User: How does this starting minibinder sit on its target, the bacterial ribonuclease VapC?

Target: MKLLLDTNVISDARLKRSSALMSWLAGQEIGNLALSVITMLELERGVRRKERTDSSGARPLRLWLEQDVRPMFEGRLLPVDEPTAITAAGLHIPDPLPEMDALIASTAIVRDLVLVTRNVRDFQRTGVRLLNPWESAS

Starting design: SPLSEALRLLMELLRLVEEGASDAALQAKFREAKRGYERPMREIGPGKARAILLRWVFEYFASDPLFSHL

Folding the sequences together gives this model.
């Protein structure tokens, strides 16, 4: 396990709009990919929000989350444990960042993972190792 | 493995797209990848995670107007 995927990586993969992202995913060893429980929180919240406003239109999202995302990452869904929480607290000093970003970045730091995200700039001050598959040229 | 071969064919298609190959060359590679995709999924109980990833990549191409009629 080497790579922690940000929520936007999974969301954009569903939309099937980026050849760069799909090419990068196709080249990965699936056992190296992990998600944070914070990503599952964000995905579940998004599905529940859609279900409330458009229950029939939400059905494909619910099926995708339950039949694709959950099974793909079974056994590689990382919790926010005490070391992660302590690390996340430190990321807010001297300047706070969004809470969910701090928890995701600290998960990657504690577990020595590369955080895969489109939003490299949002994480640069955290010191986490970063990869942008939309722009991963050698 | 049959899943590895199917994924390899889809990765070759991605490379051809990046290289600016002709529509005919892209369609020929997609037909090859589709045949490679359909056969292994029927006869082998693949690892669930790897099979899902393969399907995501295949559906990316299958939804494009260049390929959707094939």
């Amino acid at each position: 396990m080497k790579l922690l995927l940000d929520t936007n990586v999974i969301s954009d993969a569903r939309l099937k709009r980026s050849s760069a992202l799909m090419s990068w995913l196709a080249g990965q060893e699936i056992g190296n990919l992990a998600l944070s429980v914070i990503t599952m929180l964000e995905l579940e919240r998004g599905v529940r929000r859609k279900e409330r406003t458009d229950s029939s239109g939400a059905r494909p999202l619910r099926l995708w989350l339950e039949q694709d995302v959950r099974p793909m990452f079974e056994g590689r869904l990382l919790p926010v444990d005490e070391p992660t929480a302590i690390t996340a607290a430190g990321l807010h000093i001297p300047d706070p960042l969004p809470e969910m970003d701090a928890l995701i970045a600290s998960t990657a730091i504690v577990r020595d993972l590369v955080l895969v995200t489109r939003n490299v700039r949002d994480f640069q001050r955290t010191g986490v190792r970063l990869l942008n598959p939309w722009e991963s040229a050698s | 493995s049959p899943l590895s071969e199917a994924l390899r064919l889809l990765m070759e298609l991605l490379r051809l797209v990046e290289e600016g190959a002709s529509d005919a060359a892209l369609q020929a590679k997609f037909r090859e990848a589709k045949r490679g995709y359909e056969r292994p999924m029927r006869e082998i109980g693949p690892g669930k995670a790897r099979a899902i990833l393969l399907r995501w990549v295949f559906e990316y191409f299958a939804s494009d107007p260049l390929f959707s009629h094939l």

Model: Every structure and outcome here is computed, and none is measured. Binder helix 3 supplies most of the interface. Its Trp56 lies against target Ala13, Trp64 and Met72 and hydrogen-bonds to Asp68, with binder Ala49, Ile52, Leu53, Val57 and Tyr60 packing on either side. Binder Arg55 and Glu59 form salt bridges with target Asp68 and Lys16, respectively. From helix 1, Leu7, Met11 and Leu14 cover the target's Ser23, Ala26 and Gly27.

User: What do R55H and W56I do to the binder?

Model: They are predicted to be severely damaging. Arg55 and Trp56 both engage target Asp68, and without them the binder has no reliable placement. Losing those bonds may matter, but neither edit can be blamed alone.

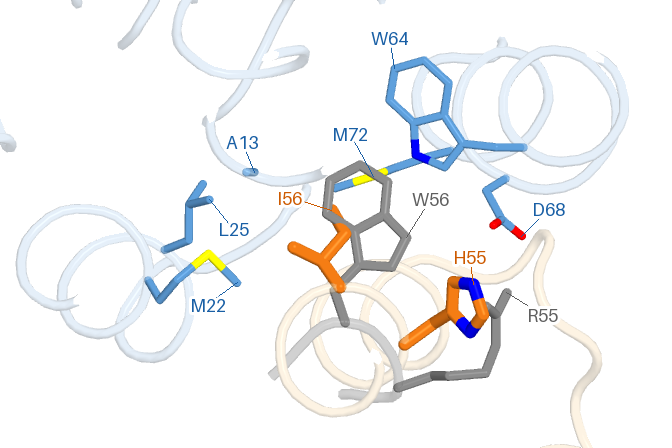
R55H and W56I near target Trp64, Asp68 and Met72, with old side chains gray, new ones orange and target residues blue. The close-ups each come from a single predicted structure, whose polar contacts are dashed; the discussion ignores those that don't recur across predictions.

User: And M11F with R55Y?

Model: Predicted binding is greatly reduced. Met11 rests on target Ala26 and Gly27, and tyrosine lacks the charge for Arg55's salt bridge. No dependable complex emerges to show what either ring does.

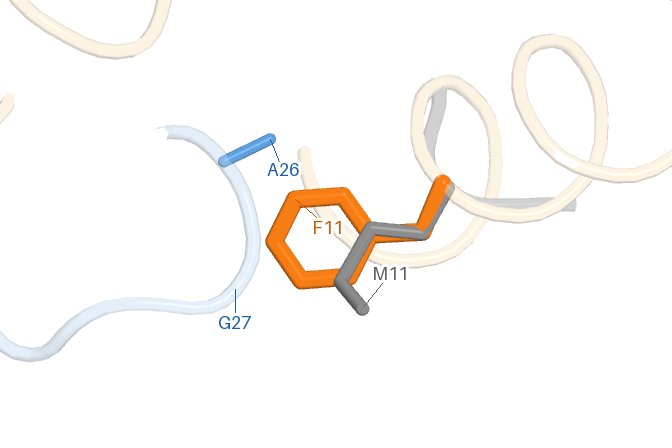
M11F beside target Ala26 and Gly27.

User: How does L53I fare?

Model: It is predicted to be tolerated. The side chain trades target Leu25 for Met72, another hydrophobic partner, while binder Ile52 loses target Pro71. With no clear gain, the start remains the parent sequence, the best so far and the basis for the next trial.

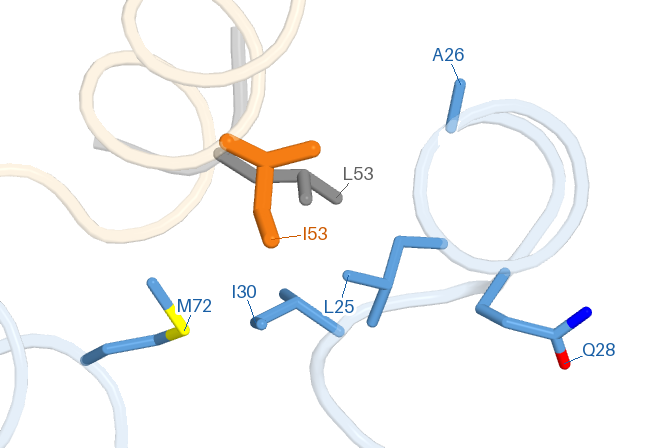
L53I near target Leu25 and Met72.

User: What about R50L?

Model: This edit is predicted to be harmful. Arg50 only grazes target Ile30, and the leucine variant's placement is uncertain, so contacts do not explain the loss.

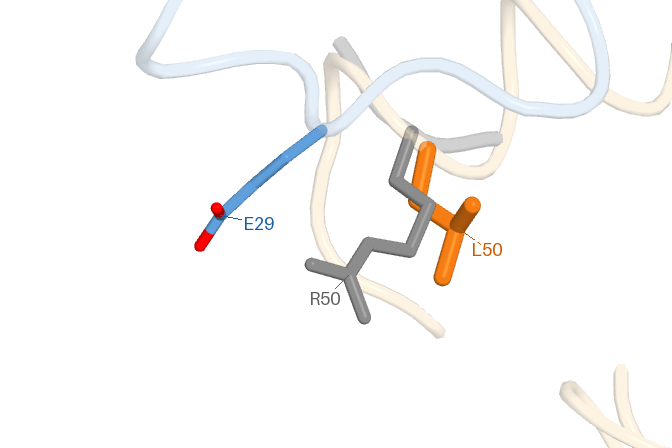
R50L near target Glu29.

User: And L14G together with I52R?

Model: Predicted binding is reduced. Leu14 meets target Ser23, and Ile52 lies against target Asp68, Pro71 and Met72; the variant finds no convincing position. Either removing one side chain or putting charge on the other could be responsible.

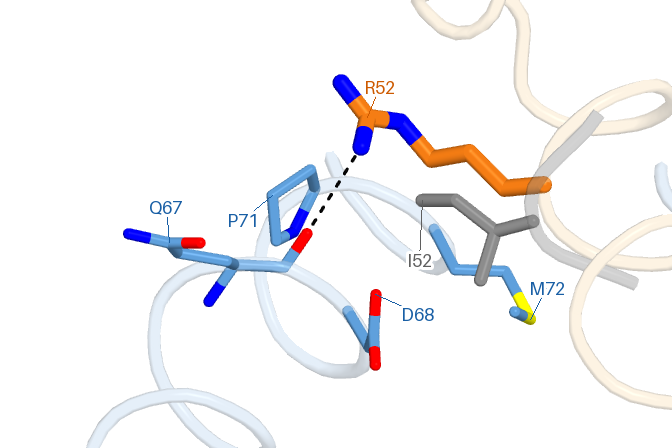
I52R near target Asp68, Pro71 and Met72.

User: What happens with R50G?

Model: The modelled interface improves, and R50G enters the parent sequence. Glycine, like arginine, merely brushes target Ile30, so the contacts offer no explanation. Given the leucine result, having no side chain here may let the helix settle better.

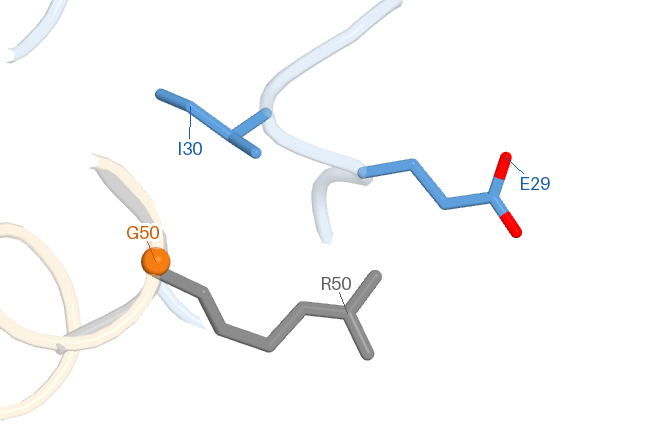
R50G beside target Glu29 and Ile30.

User: How about L53M with V57I?

Model: Predicted binding is essentially unchanged, and neither edit is kept. Position 53 moves from target Leu25 to Ile30, while Ile57 retains target Ala26 and picks up Leu25. This patch seems to accept several hydrophobic shapes.

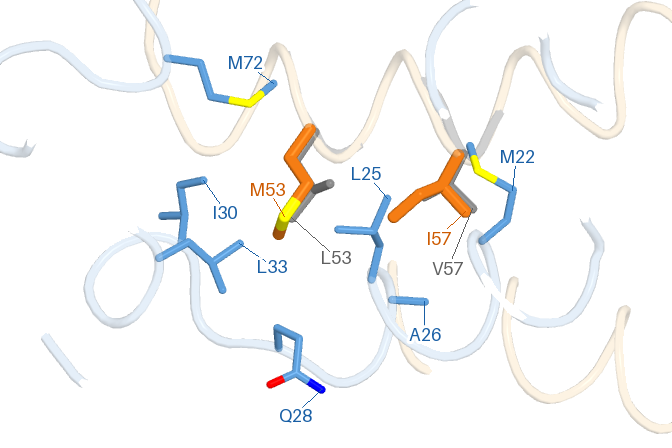
L53M and V57I near target Leu25, Ala26 and Ile30.

User: What does W56F do?

Model: It is predicted to be very harmful. Tryptophan nestles among target Ala13, Trp64, Val69 and Met72 while hydrogen-bonding to Asp68. Phenylalanine is smaller and lacks the ring NH, which may be why this variant cannot be placed reliably.

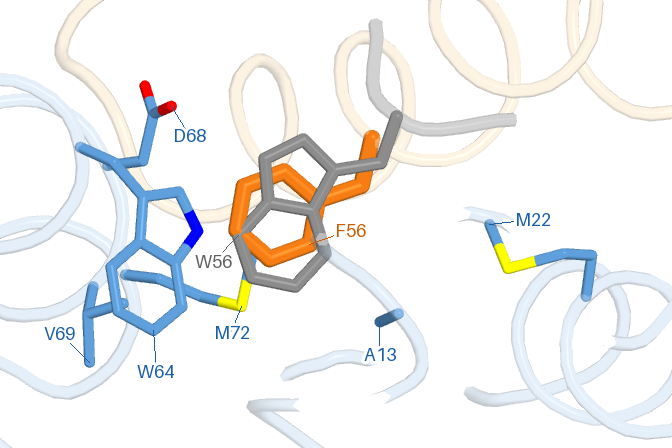
W56F among target Ala13, Trp64, Asp68 and Met72.

User: And L14F?

Model: L14F is predicted to be strongly advantageous and joins the parent sequence. Leucine reaches only target Ser23, whereas phenylalanine also covers Ser19 and Met22. That broader packing apparently outweighs the loss of binder Tyr60's hydrogen bond to the target Ser19 backbone.

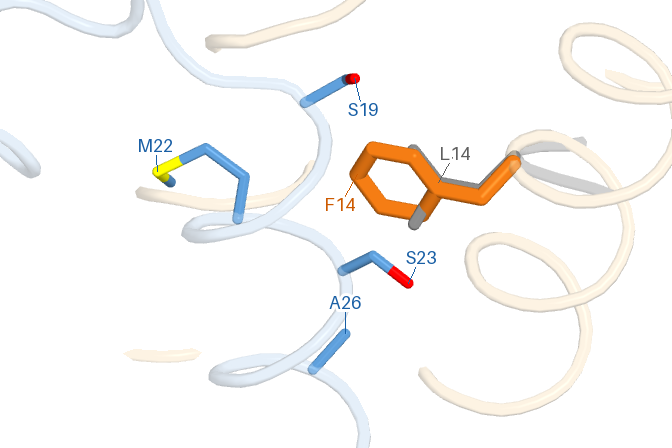
L14F beside target Ser19, Met22 and Ser23.

User: What comes of F14K?

Model: The modelled interface deteriorates sharply. Lysine keeps target Ser23 but gives up Ser19 and Met22, and binder Met11 loses target Gly27. Although binder Glu59 gains a salt bridge to target Lys16, a flexible, charged chain seems a poor substitute for the ring.

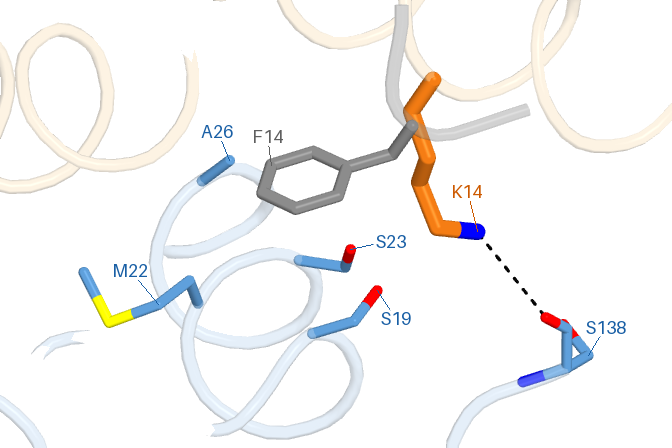
F14K near target Ser19, Met22 and Ser23.

User: How does E59V compare with the parent sequence?

Model: Predicted binding is much reduced. Both side chains touch target Lys16, and this parent sequence shows no salt bridge there, so the contacts leave the drop unexplained. Glutamate's negative charge may still matter beside the lysine.

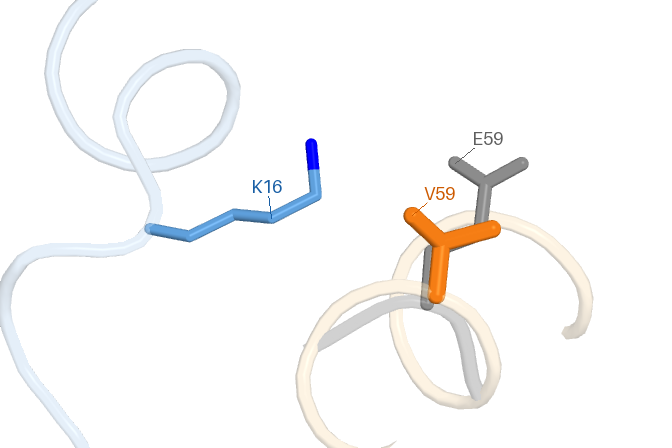
E59V beside target Lys16.

User: What about G47I?

Model: It is predicted to be highly damaging. Gly47 sits in a binder loop, just skimming target Pro71, and the variant has no trustworthy bound arrangement. The loop may need a backbone shape that glycine allows and branched isoleucine resists.

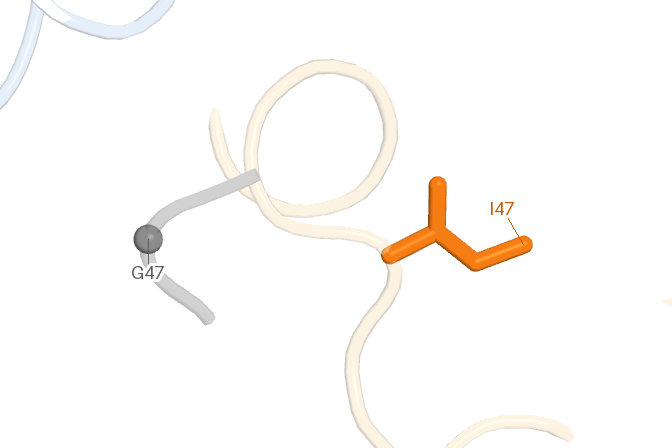
G47I, with the variant laid onto the earlier design's pose and no target residue close enough to draw.

User: And M11R with A49P?

Model: The pair is predicted to be helpful, and both are carried forward. Arg11 drops methionine's contacts with target Ser23 and Gly27, but stays on Ala26 and hydrogen-bonds to its backbone. Pro49 keeps alanine's contact with target Met72 and adds Ile30, both suitable partners for a nonpolar ring. Binder Glu59 also regains its salt bridge to target Lys16. The trial cannot divide the credit between the edits.

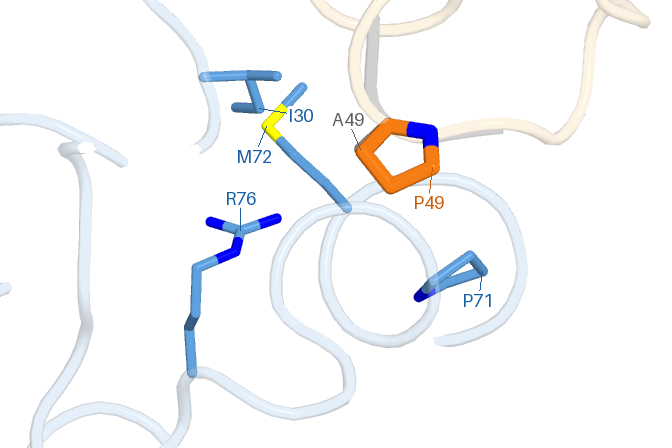
A49P near target Ile30 and Met72.

User: What does F14Y do?

Model: The modelled interface deteriorates greatly. Tyrosine keeps target Ser19 and Ser23 and adds Ala20, but leaves Met22 and Ala26, while binder Glu59 stops packing against target Lys16. The hydroxyl may steer the ring away from its nonpolar seat.

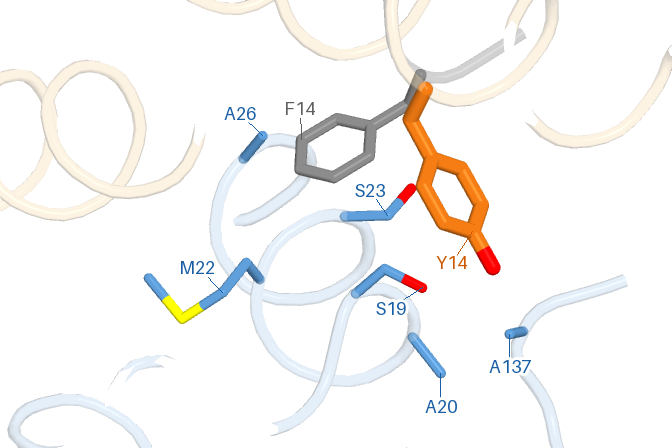
F14Y near target Ser19, Ala20, Met22 and Ser23.

User: How about F14R with W56Y?

Model: Together they are predicted to be very damaging. Of phenylalanine's partners, Arg14 retains only target Ser23. Tyr56 hydrogen-bonds to target Trp64 and Asp68 and reaches Lys16, but loses packing against Trp64 and Val69. Polar bonds seemingly fail to replace the lost packing, though each edit's share is unknown.

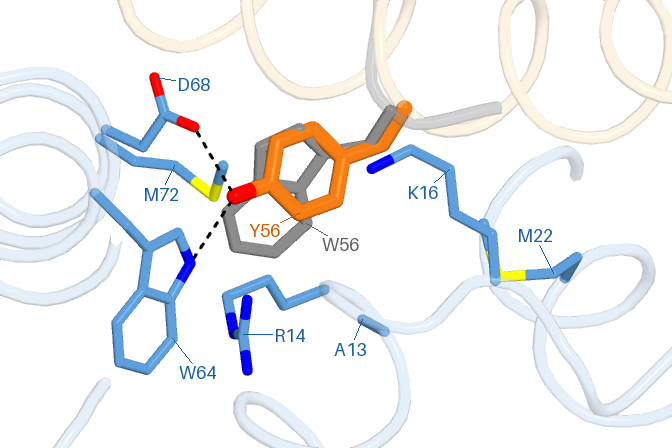
W56Y among target Lys16, Trp64, Asp68 and Met72.

User: And W56V?

Model: Predicted binding is reduced. Valine makes only glancing contact with target Lys16, Met22 and Met72, probably being too short to fill tryptophan's place. The hydrogen bond to target Asp68 disappears, as does binder Glu59's hold on target Lys16.

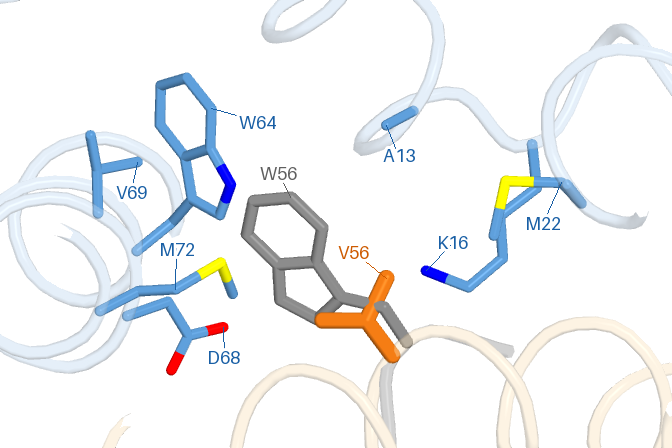
W56V near target Lys16, Met22, Asp68 and Met72.

User: What happens with Y60L?

Model: This edit is predicted to be severely harmful. Tyr60 spans target Lys16, Ser19 and Met22, a surface leucine may cover poorly. The variant's position is too uncertain to assign new contacts.

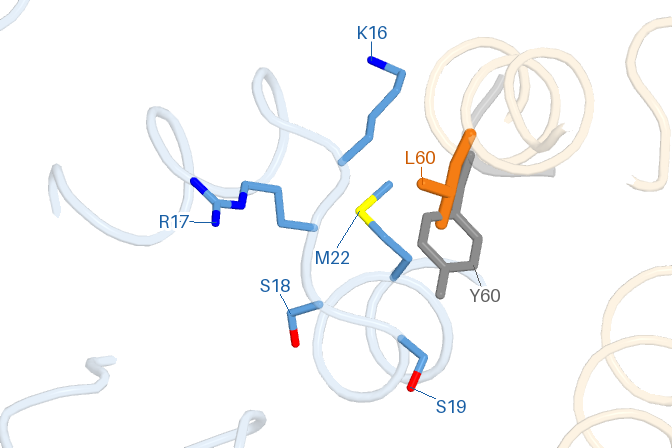
Y60L near target Lys16, Ser19 and Met22, with the variant laid onto the earlier design's pose.

User: And Y60Q?

Model: Predicted binding is sharply reduced. Glutamine keeps target Lys16 and Met22 but misses Ser19, and binder Pro49 loses target Ile30. Since both a nonpolar and a polar replacement fare badly, the aromatic ring probably matters.

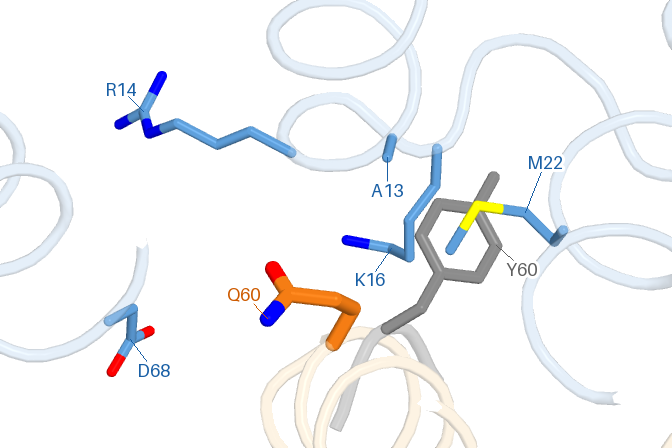
Y60Q near target Lys16 and Met22, with the old binder laid onto the new pose.

User: Which design comes out best?

Model: The one carrying M11R, L14F, A49P and R50G. Its predicted binding is greatly improved over the start, and its interface is modelled with confidence.

Final design: SPLSEALRLLRELFRLVEEGASDAALQAKFREAKRGYERPMREIGPGKPGAILLRWVFEYFASDPLFSHL

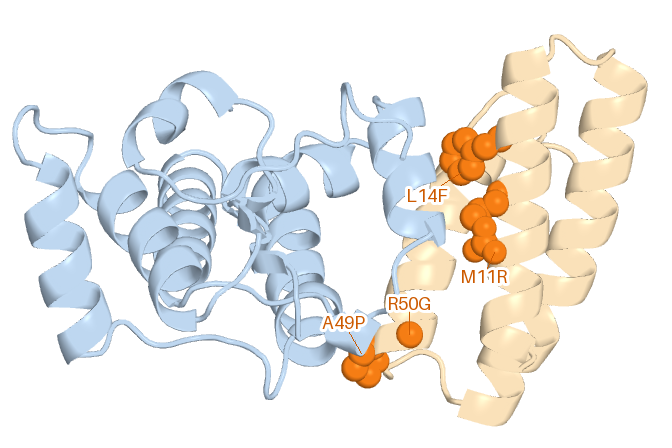
The whole final complex, with the target pale blue, the binder pale orange and side chains that differ from the start as orange spheres.

User: What does this target want from a binder?

Model: The predictions favor aromatic anchors on the binder: Trp56 to pack around target Trp64 and Met72 while bonding to Asp68, Phe14 to cover target Ser19, Met22, Ser23 and Ala26, and Tyr60 to span target Lys16, Ser19 and Met22. They also favor complementary charges, with Glu59 by target Lys16 and probably Arg55 by target Asp68, although Arg55 is never edited alone.

Hydrophobic side chains at binder positions 52, 53 and 57 complete the surface, with some latitude at 53 and 57. Arg11 and Pro49 are favored as a pair, and glycine at 47 and 50. The predictions argue against bulky replacements for those glycines, a charge or hydroxyl at 14, valine in place of Glu59, and smaller side chains at 56 or 60.